# Design review of a minibinder against a DUF4926 domain-containing protein

The target was a DUF4926 domain-containing protein from Cyanobacteriota.

Target sequence: MMKPELLDVIELIVDVPKHNLKVGDQGTIVEQFTDTACEVEFTNDYGETLVCAAFSTDQFIVVWKNETRSWVSMCDRLTAIFDLLSGNRQEEVLNFARSLYQQQETA

Starting binder sequence: MSEKRREVEFVRRLRPVLREVLRENREKLPPEERNEILVEVAGEAGGNYDLSDEEIKELFREVIERRRR

Backbone model:
């Protein structure tokens, strides 16, 4: 699991209507409050603050690591989301993945 | 205050200054590029945390220019 650290870029995996934020919106971690809560800043394209607030670590995934200056792989992003799912939802994901693989095999 | 804590606080001061420079230049950069520029300018400041906002802006302008191709 990618730990959220200062200046990492994160991506929301849930809508946050309170702040008019949507799944896929990206922000920068500007403070780590606890093991499960970070301060994240969302900006316009010029870096001007639109939202700067606390978010729970189950609301986002890390997509870019400042320490290595590298993008998190698609596999690691999927794993991060998968690890947040309940066991029933994990099974649904596996079933869907198998279905896609079977389509690729017969297409 | 430890050197690491001063560096973190300096980076926090740098964010609004970068925003001003990008706005003045009408330059749009994604968050990861902005974060790289912040770290690069913090390094170029070389521990001189007493720079004025105008001096910091000049550092940002120099770094941004060097990153262009």
């Amino acid at each position: 699991m990618m730990k959220p650290e200062l200046l990492d870029v994160i991506e929301l995996i849930v809508d946050v209507p309170k702040h008019n934020l949507k799944v896929g919106d990206q922000g920068t971690i500007v403070e780590q409050f606890t093991d499960t809560a970070c301060e994240v800043e969302f900006t316009n394209d010029y870096g001007e603050t639109l939202v700067c607030a606390a978010f729970s670590t189950d609301q986002f995934i890390v997509v870019w690591k400042n320490e290595t200056r590298s993008w998190v792989s698609m596999c690691d992003r999927l794993t991060a989301i998968f690890d947040l799912l309940s066991g029933n939802r994990q099974e649904e994901v596996l079933n869907f993945a198998r279905s896609l693989y079977q389509q690729q095999e017969t297409a | 205050m430890s050197e690491k804590r001063r560096e973190v606080e300096f980076v926090r001061r740098l964010r609004p200054v970068l925003r001003e420079v990008l706005r003045e230049n009408r330059e749009k950069l994604p968050p990861e590029e902005r974060n790289e520029i912040l770290v690069e300018v913090a390094g170029e400041a070389g521990g001189n945390y007493d720079l004025s906002d105008e001096e910091i802006k000049e550092l940002f302008r120099e770094v941004i220019e060097r990153r262009r191709r």

All structures and binding effects were predicted by computation, and none was measured experimentally.

## Arg34 to Glu

Arg34, in the binder's second helix, hydrogen-bonded to target Thr43 and lay against target Gly47. The Glu mutant came out far behind in the prediction and was dropped. It could not be placed reliably on the target, perhaps because the reversed charge suited this acidic surface poorly.

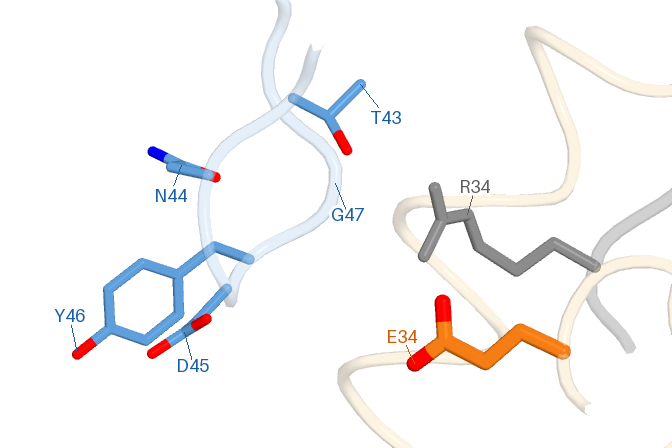
Arg34 to Glu, with the old side chain gray, the new one orange and target Thr43 through Gly47 blue. These views use one predicted model apiece and draw its polar contacts as dashes; the description keeps to bonds found in a majority of the models.

## Glu7 to Lys and Pro31 to Ile

Binder Glu7, in the first helix, had no steady contact, while Pro31, in the second, touched target Val9. The modelled interface improved, and this mutant became the parent sequence. Ile31 covered target Val9 and Gly27, and binder Leu38 reached target Leu7. Extra nonpolar packing may have helped, as may the charge of Lys7, despite its lack of a steady partner.

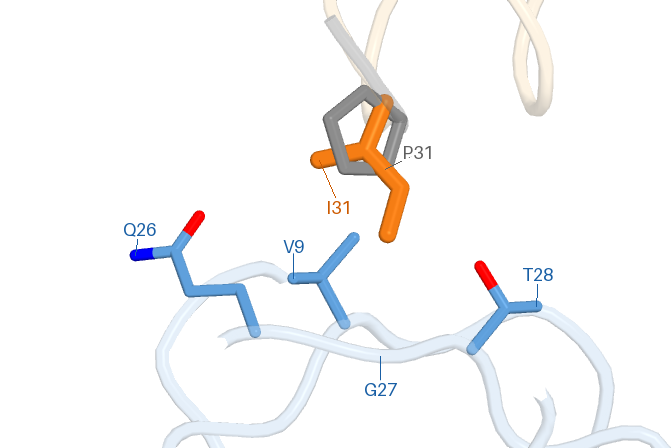
Pro31 to Ile, with target Val9, Gln26, Gly27 and Thr28.

## Lys4 to Tyr

Lys4, early in the binder's first helix, made no lasting contact. With Tyr the modelled interaction got stronger, and the substitution was kept. Tyr4 hydrogen-bonded to the backbone of target Gln32, probably steadying this end of the helix, where binder Lys7 now met target Leu6.

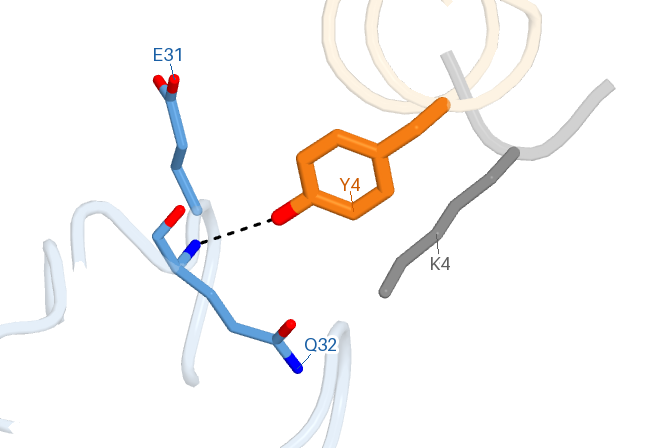
Lys4 to Tyr, with target Glu31 and Gln32.

## Val8 to Phe, Lys28 to His and Glu36 to Phe

Binder Val8 touched target Leu6 and Glu31, loop residue Lys28 touched target Asp45 and Tyr46, and Glu36 touched target Trp64 and Arg69. By the model, this mutant was much less likely to bind, and it was discarded. His28 and Phe36 kept those partners, but Phe8 lost target Glu31, and binder Tyr4 lost its hydrogen bond. The bulky ring at position 8 may have displaced the first helix, though it was not tested alone.

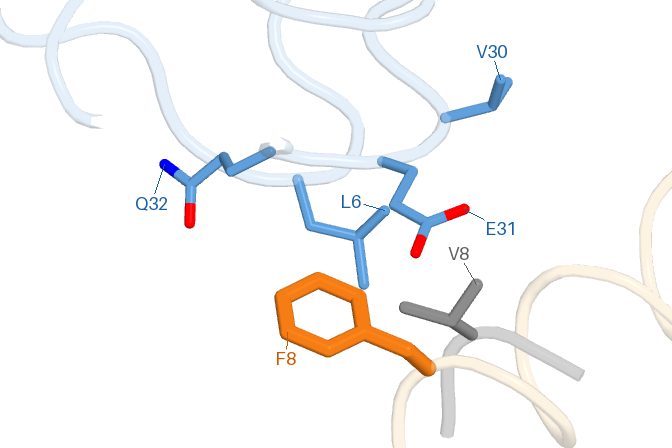
Val8 to Phe, with target Leu6, Val30, Glu31 and Gln32.

## Arg12 to Lys, Arg15 to Met and Val39 to Ala

Binder Arg12 formed salt bridges with target Glu31 and Glu39, and Arg15 lay on target Val30 while pairing with target Glu41. Binder Val39 only grazed target Leu7, Asn66 and Arg69. The mutant came out ahead in the prediction and became the parent sequence. Lys12 kept the bridges and added packing on target Val30, Met15 kept the packing without the bridge, and Ala39 stayed marginal. No single substitution could be credited.

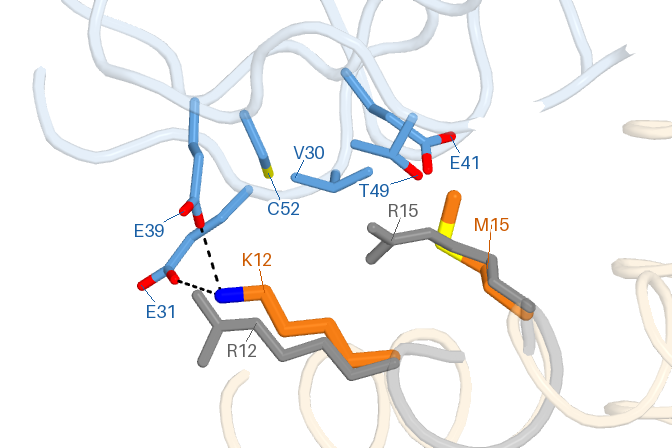
Arg15 to Met and Arg12 to Lys, with target Val30, Glu31, Glu39 and Glu41.

## Arg34 to Glu and Ala39 to Gln

Binder Arg34 now hydrogen-bonded to target Thr28 and paired with target Glu41, while Ala39 skimmed target Leu7, Asn66 and Arg69. The modelled interface deteriorated sharply, and neither substitution was kept. Again no reliable complex emerged, suggesting that Glu34 was enough to explain the loss.

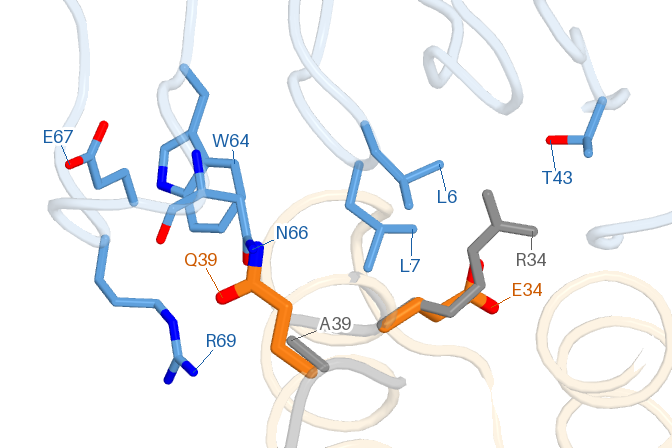
Ala39 to Gln and Arg34 to Glu, overlaid on the parent sequence's pose, with target Leu7, Thr43, Asn66 and Arg69.

## Met15 to Phe, Glu32 to Arg and Arg34 to Met

Binder Met15 rested on target Val30 and Glu41, Glu32 lay on target Trp64 and Trp71, and Arg34 engaged target Thr28 and Glu41. The modelled interaction got much weaker, so the parent sequence stood. Phe15 spread onto target Thr28 and Thr43, Arg32 lost target Trp64, and Met34 merely touched target Asp45 and Gly47. Losing the polar bonds of Arg34 was a plausible but unisolated cause.

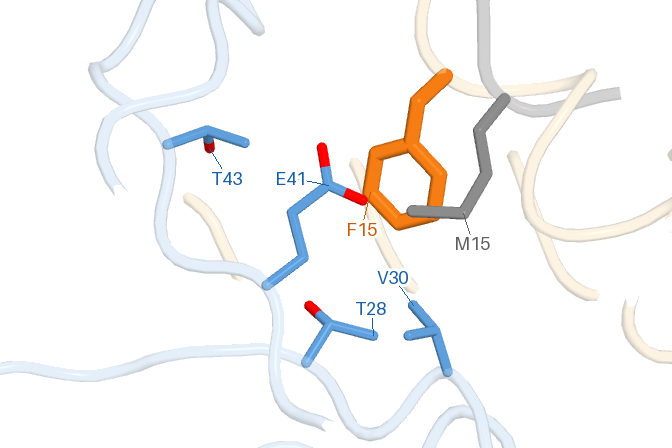
Met15 to Phe, with target Thr28, Val30, Glu41 and Thr43.

## Val8 to Glu, Ile31 to Val and Asn35 to Thr

Binder Val8 contacted target Leu6 and Glu31, and Ile31 covered target Val9 and Gly27. Binder Asn35 hydrogen-bonded to the target's Thr28 and Leu7 backbone. This mutant fell far behind in the prediction and was dropped. Glu8 put a negative charge beside target Glu31, Val31 lost target Gly27, and Thr35 lost the backbone bond. Any of these could have contributed.

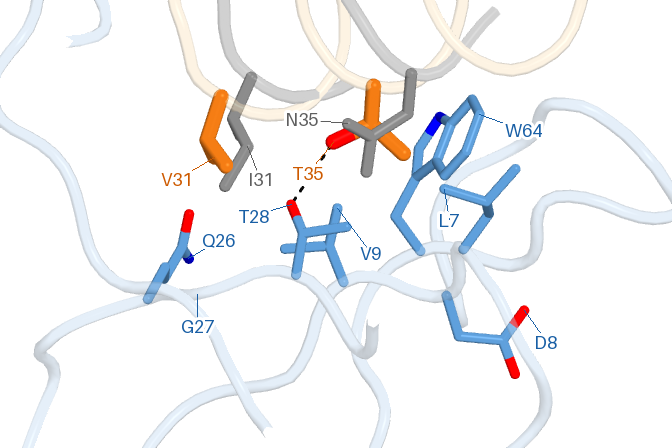
Asn35 to Thr and Ile31 to Val, with target Leu7, Val9, Gly27 and Thr28.

## Met15 to Arg

Binder Met15 lay against target Val30 and Glu41. Restoring Arg left the prediction about level, and Met stayed. The salt bridge to target Glu41 returned, while binder Arg19 lost its hydrogen bond to target Thr49. The packing shared by Met and Arg seemed to matter more than charge.

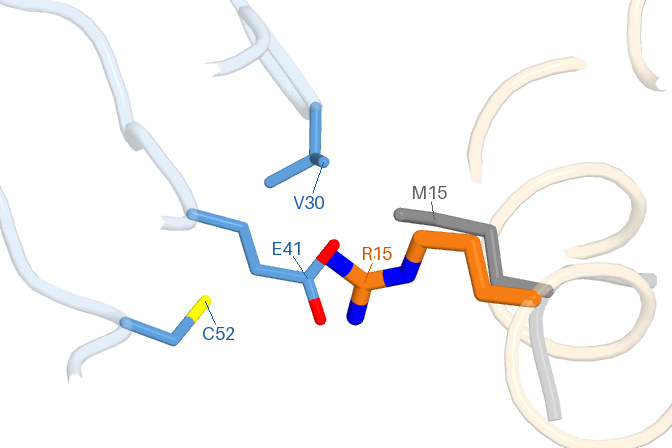
Met15 to Arg, with target Val30, Glu41 and Cys52.

## Asn35 to Gln and Leu38 to Met

Besides making its hydrogen bonds, binder Asn35 nestled against target Leu7, Thr28 and Trp64, and Leu38 also touched target Leu7. The model made this mutant far less likely to bind, and it was rejected. Gln35 kept the hydrogen bonds but shifted its packing from target Leu7 to Val9, and Met38 scarcely reached target Leu7. This patch apparently required a close fit in shape.

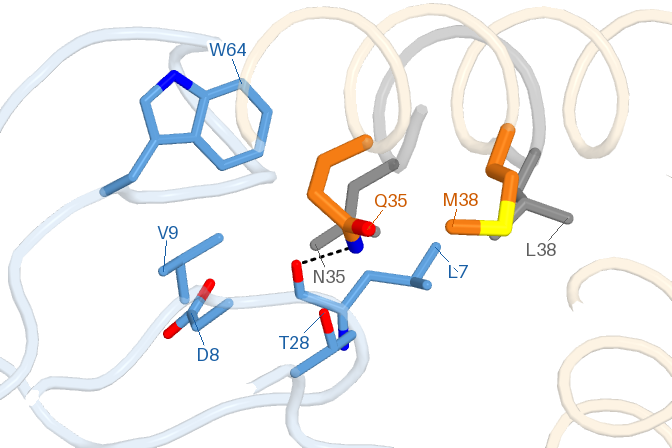
Asn35 to Gln and Leu38 to Met, with target Leu7, Val9, Thr28 and Trp64.

## Arg5 to Thr, Phe10 to Leu and Arg19 to Ala

In the binder's first helix, Arg5 paired with target Glu31, Phe10 had no steady contact, and Arg19 hydrogen-bonded to target Thr49. The modelled interface improved, giving a new parent sequence. Thr5 and Leu10 made no steady contacts, while Ala19 sat against target Gly47 and Glu48. Binder Leu22 and Arg23 gained packing on target Tyr46, and Leu29 regained a backbone hydrogen bond with target Asp45. The small Ala may have let this target loop settle closer.

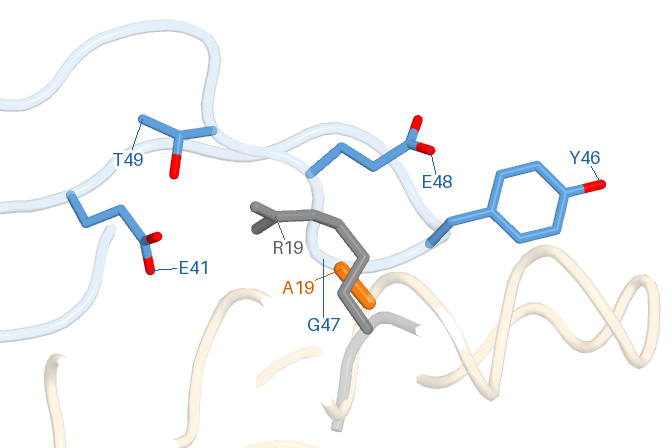
Arg19 to Ala, with target Tyr46, Gly47, Glu48 and Thr49.

## Met15 to Arg and Glu32 to His

Binder Met15 touched target Val30 and Glu41, and Glu32 touched target Trp64 and Trp71. The modelled interaction hardly changed, and neither substitution was adopted. His32 retained the tryptophan contacts. Arg15 took over target Glu41 from binder Arg34, which turned to target Thr43, Asn44 and Asp45, apparently an even exchange.

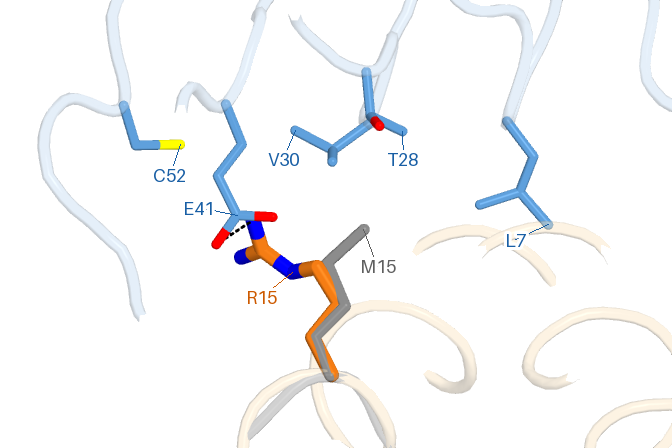
Met15 to Arg, with target Leu7, Thr28, Val30 and Glu41.

## Lys12 to Arg

Binder Lys12 lay on target Val30 and bridged to target Glu31 and Glu39. By the model, the mutant was about as likely to bind, so Lys remained. Arg12 kept the salt bridges without the packing, suggesting that either positive side chain served.

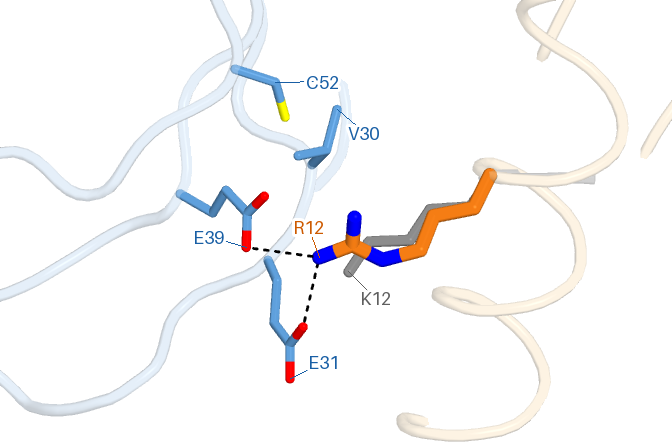
Lys12 to Arg, with target Val30, Glu31 and Glu39.

## Leu59 to Lys

Leu59, in the binder's third helix, had no steady target contact. The prediction was essentially unchanged, and the parent sequence was retained. Lys59 also lay away from the target, which probably explained the tolerance.

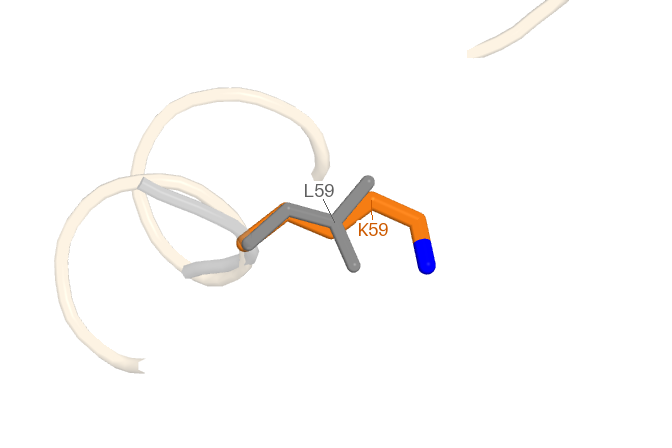
Leu59 to Lys, with no target residue near enough to draw.

## Glu32 to His and Glu40 to Asp

Binder Glu32 rested on target Trp64 and Trp71, while Glu40 just brushed target Arg69. This mutant came out level in the prediction and was not kept. His32 preserved the packing and Asp40 formed a salt bridge with target Arg69, a gain possibly offset by binder Asn35 losing target Trp64.

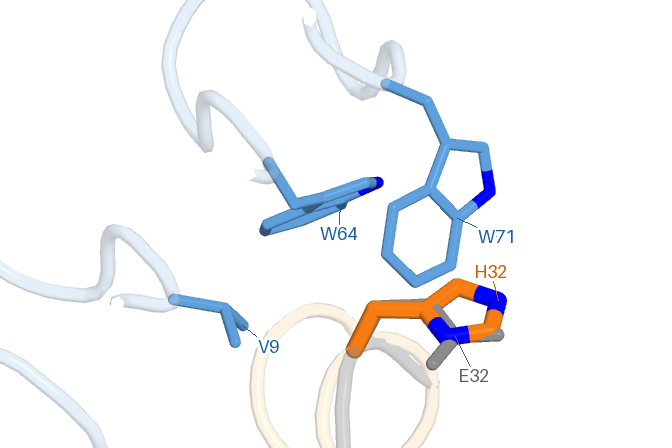
Glu32 to His, with target Val9, Trp64 and Trp71.

## Met15 to Arg, Lys28 to Pro and Leu29 to Lys

Binder Met15 contacted target Val30 and Glu41. In the binder's loop, Lys28 touched target Asp45 and Tyr46, and Leu29 bonded backbone to backbone with target Asp45. The modelled interface held about steady, and the parent sequence stayed. Arg15 again took target Glu41 from binder Arg34. The loop contacts survived, probably because they depended little on side-chain identity.

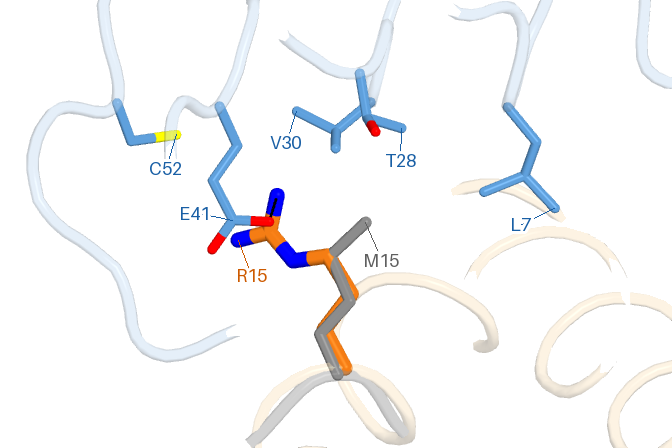
Met15 to Arg, with target Thr28, Val30, Glu41 and Cys52.

## Lys12 to Arg and Lys28 to Pro

Binder Lys12 paired with target Glu31 and Glu39, and Lys28 lay against target Asp45 and Tyr46. Predicted binding barely moved, and neither substitution was carried forward. Arg12 and Pro28 kept those partners, consistent with their earlier tolerance.

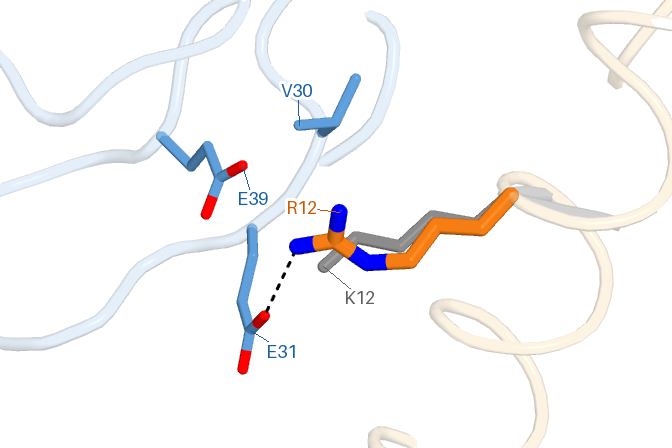
Lys12 to Arg, with target Val30, Glu31 and Glu39.

## Val21 to Ile, Leu29 to Lys and Lys57 to Arg

Binder Val21 and Lys57 had no steady contacts, while Leu29 hydrogen-bonded to target Asp45. The modelled interaction was about as strong as before, leaving the parent sequence in place. Ile21 and Arg57 found no partners, and Lys29 kept the bond, as expected for one made by backbone atoms.

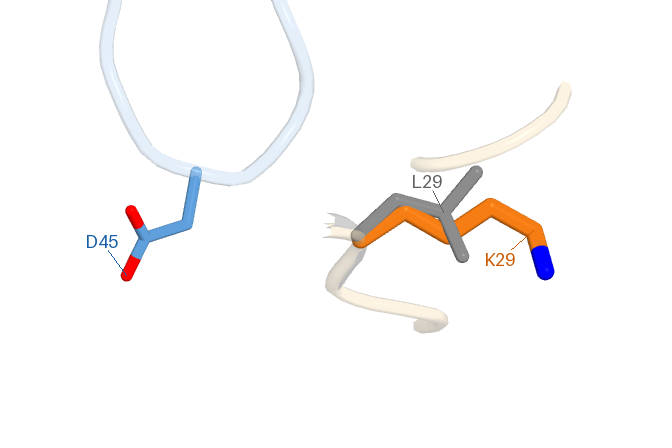
Leu29 to Lys, with target Asp45.

## Tyr4 to Phe, Ala19 to Ser and Glu32 to Arg

Binder Tyr4 lay against target Gln32 and bonded to its backbone. Binder Ala19 touched target Gly47 and Glu48, and Glu32 touched target Trp64 and Trp71. The mutant came out behind in the prediction and was dropped. Ser19 and Arg32 kept those contacts, but Phe4 had no steady partner, and binder Asn35 lost target Trp64. The missing tyrosine hydroxyl was a likely cause, although it was not isolated.

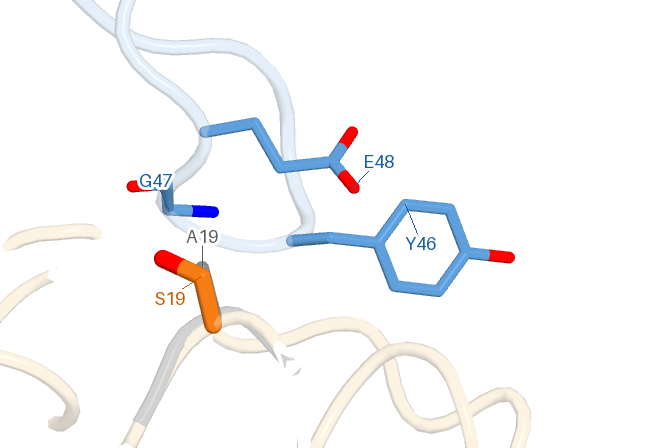
Ala19 to Ser, with target Tyr46, Gly47 and Glu48.

## The final design and what the predictions favored

The best design carried Lys4 to Tyr, Arg5 to Thr, Glu7 to Lys, Phe10 to Leu, Arg12 to Lys, Arg15 to Met, Arg19 to Ala, Pro31 to Ile and Val39 to Ala. It came out far ahead of the start in the prediction, with a confidently modelled interface.

Final binder sequence: MSEYTRKVELVKRLMPVLAEVLRENREKLPIEERNEILAEVAGEAGGNYDLSDEEIKELFREVIERRRR

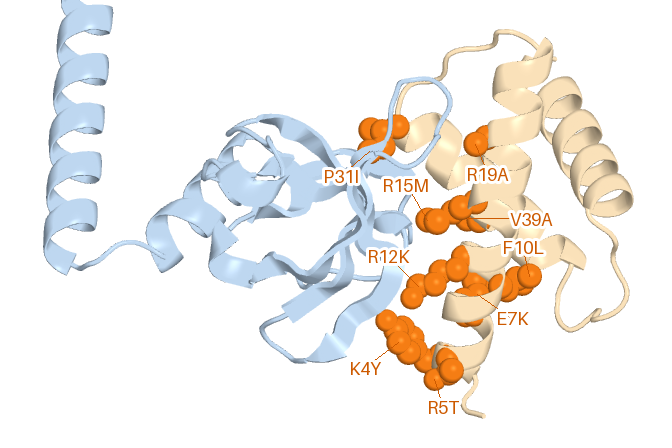
The final complex, with the target pale blue, the binder pale orange and side chains that differ from the start as orange spheres.

Along the binder's first helix, the predictions favored Tyr4 for bonding to the backbone of target Gln32, compact Val8 beside target Leu6, and Lys or Arg at position 12 facing target Glu31 and Glu39. Position 15 accepted flexible Met or Arg over target Val30, and a small Ala19 appeared to suit the target loop around Gly47.

On the second helix, they favored Arg34 near target Glu41 and Thr43, Ile31 over target Val9 and Gly27, and Asn35 with Leu38 around target Leu7. The evidence for binder positions 8, 19, 31, 35 and 38 came only from combined substitutions. Binder positions 21, 28, 29, 40, 57 and 59 tolerated the changes tried, and position 32 tolerated His.

The predictions argued most clearly against Glu at binder position 34. They also disfavored combinations that put bulk or negative charge at position 8, replaced Asn35 or Arg34, or removed the hydroxyl of Tyr4.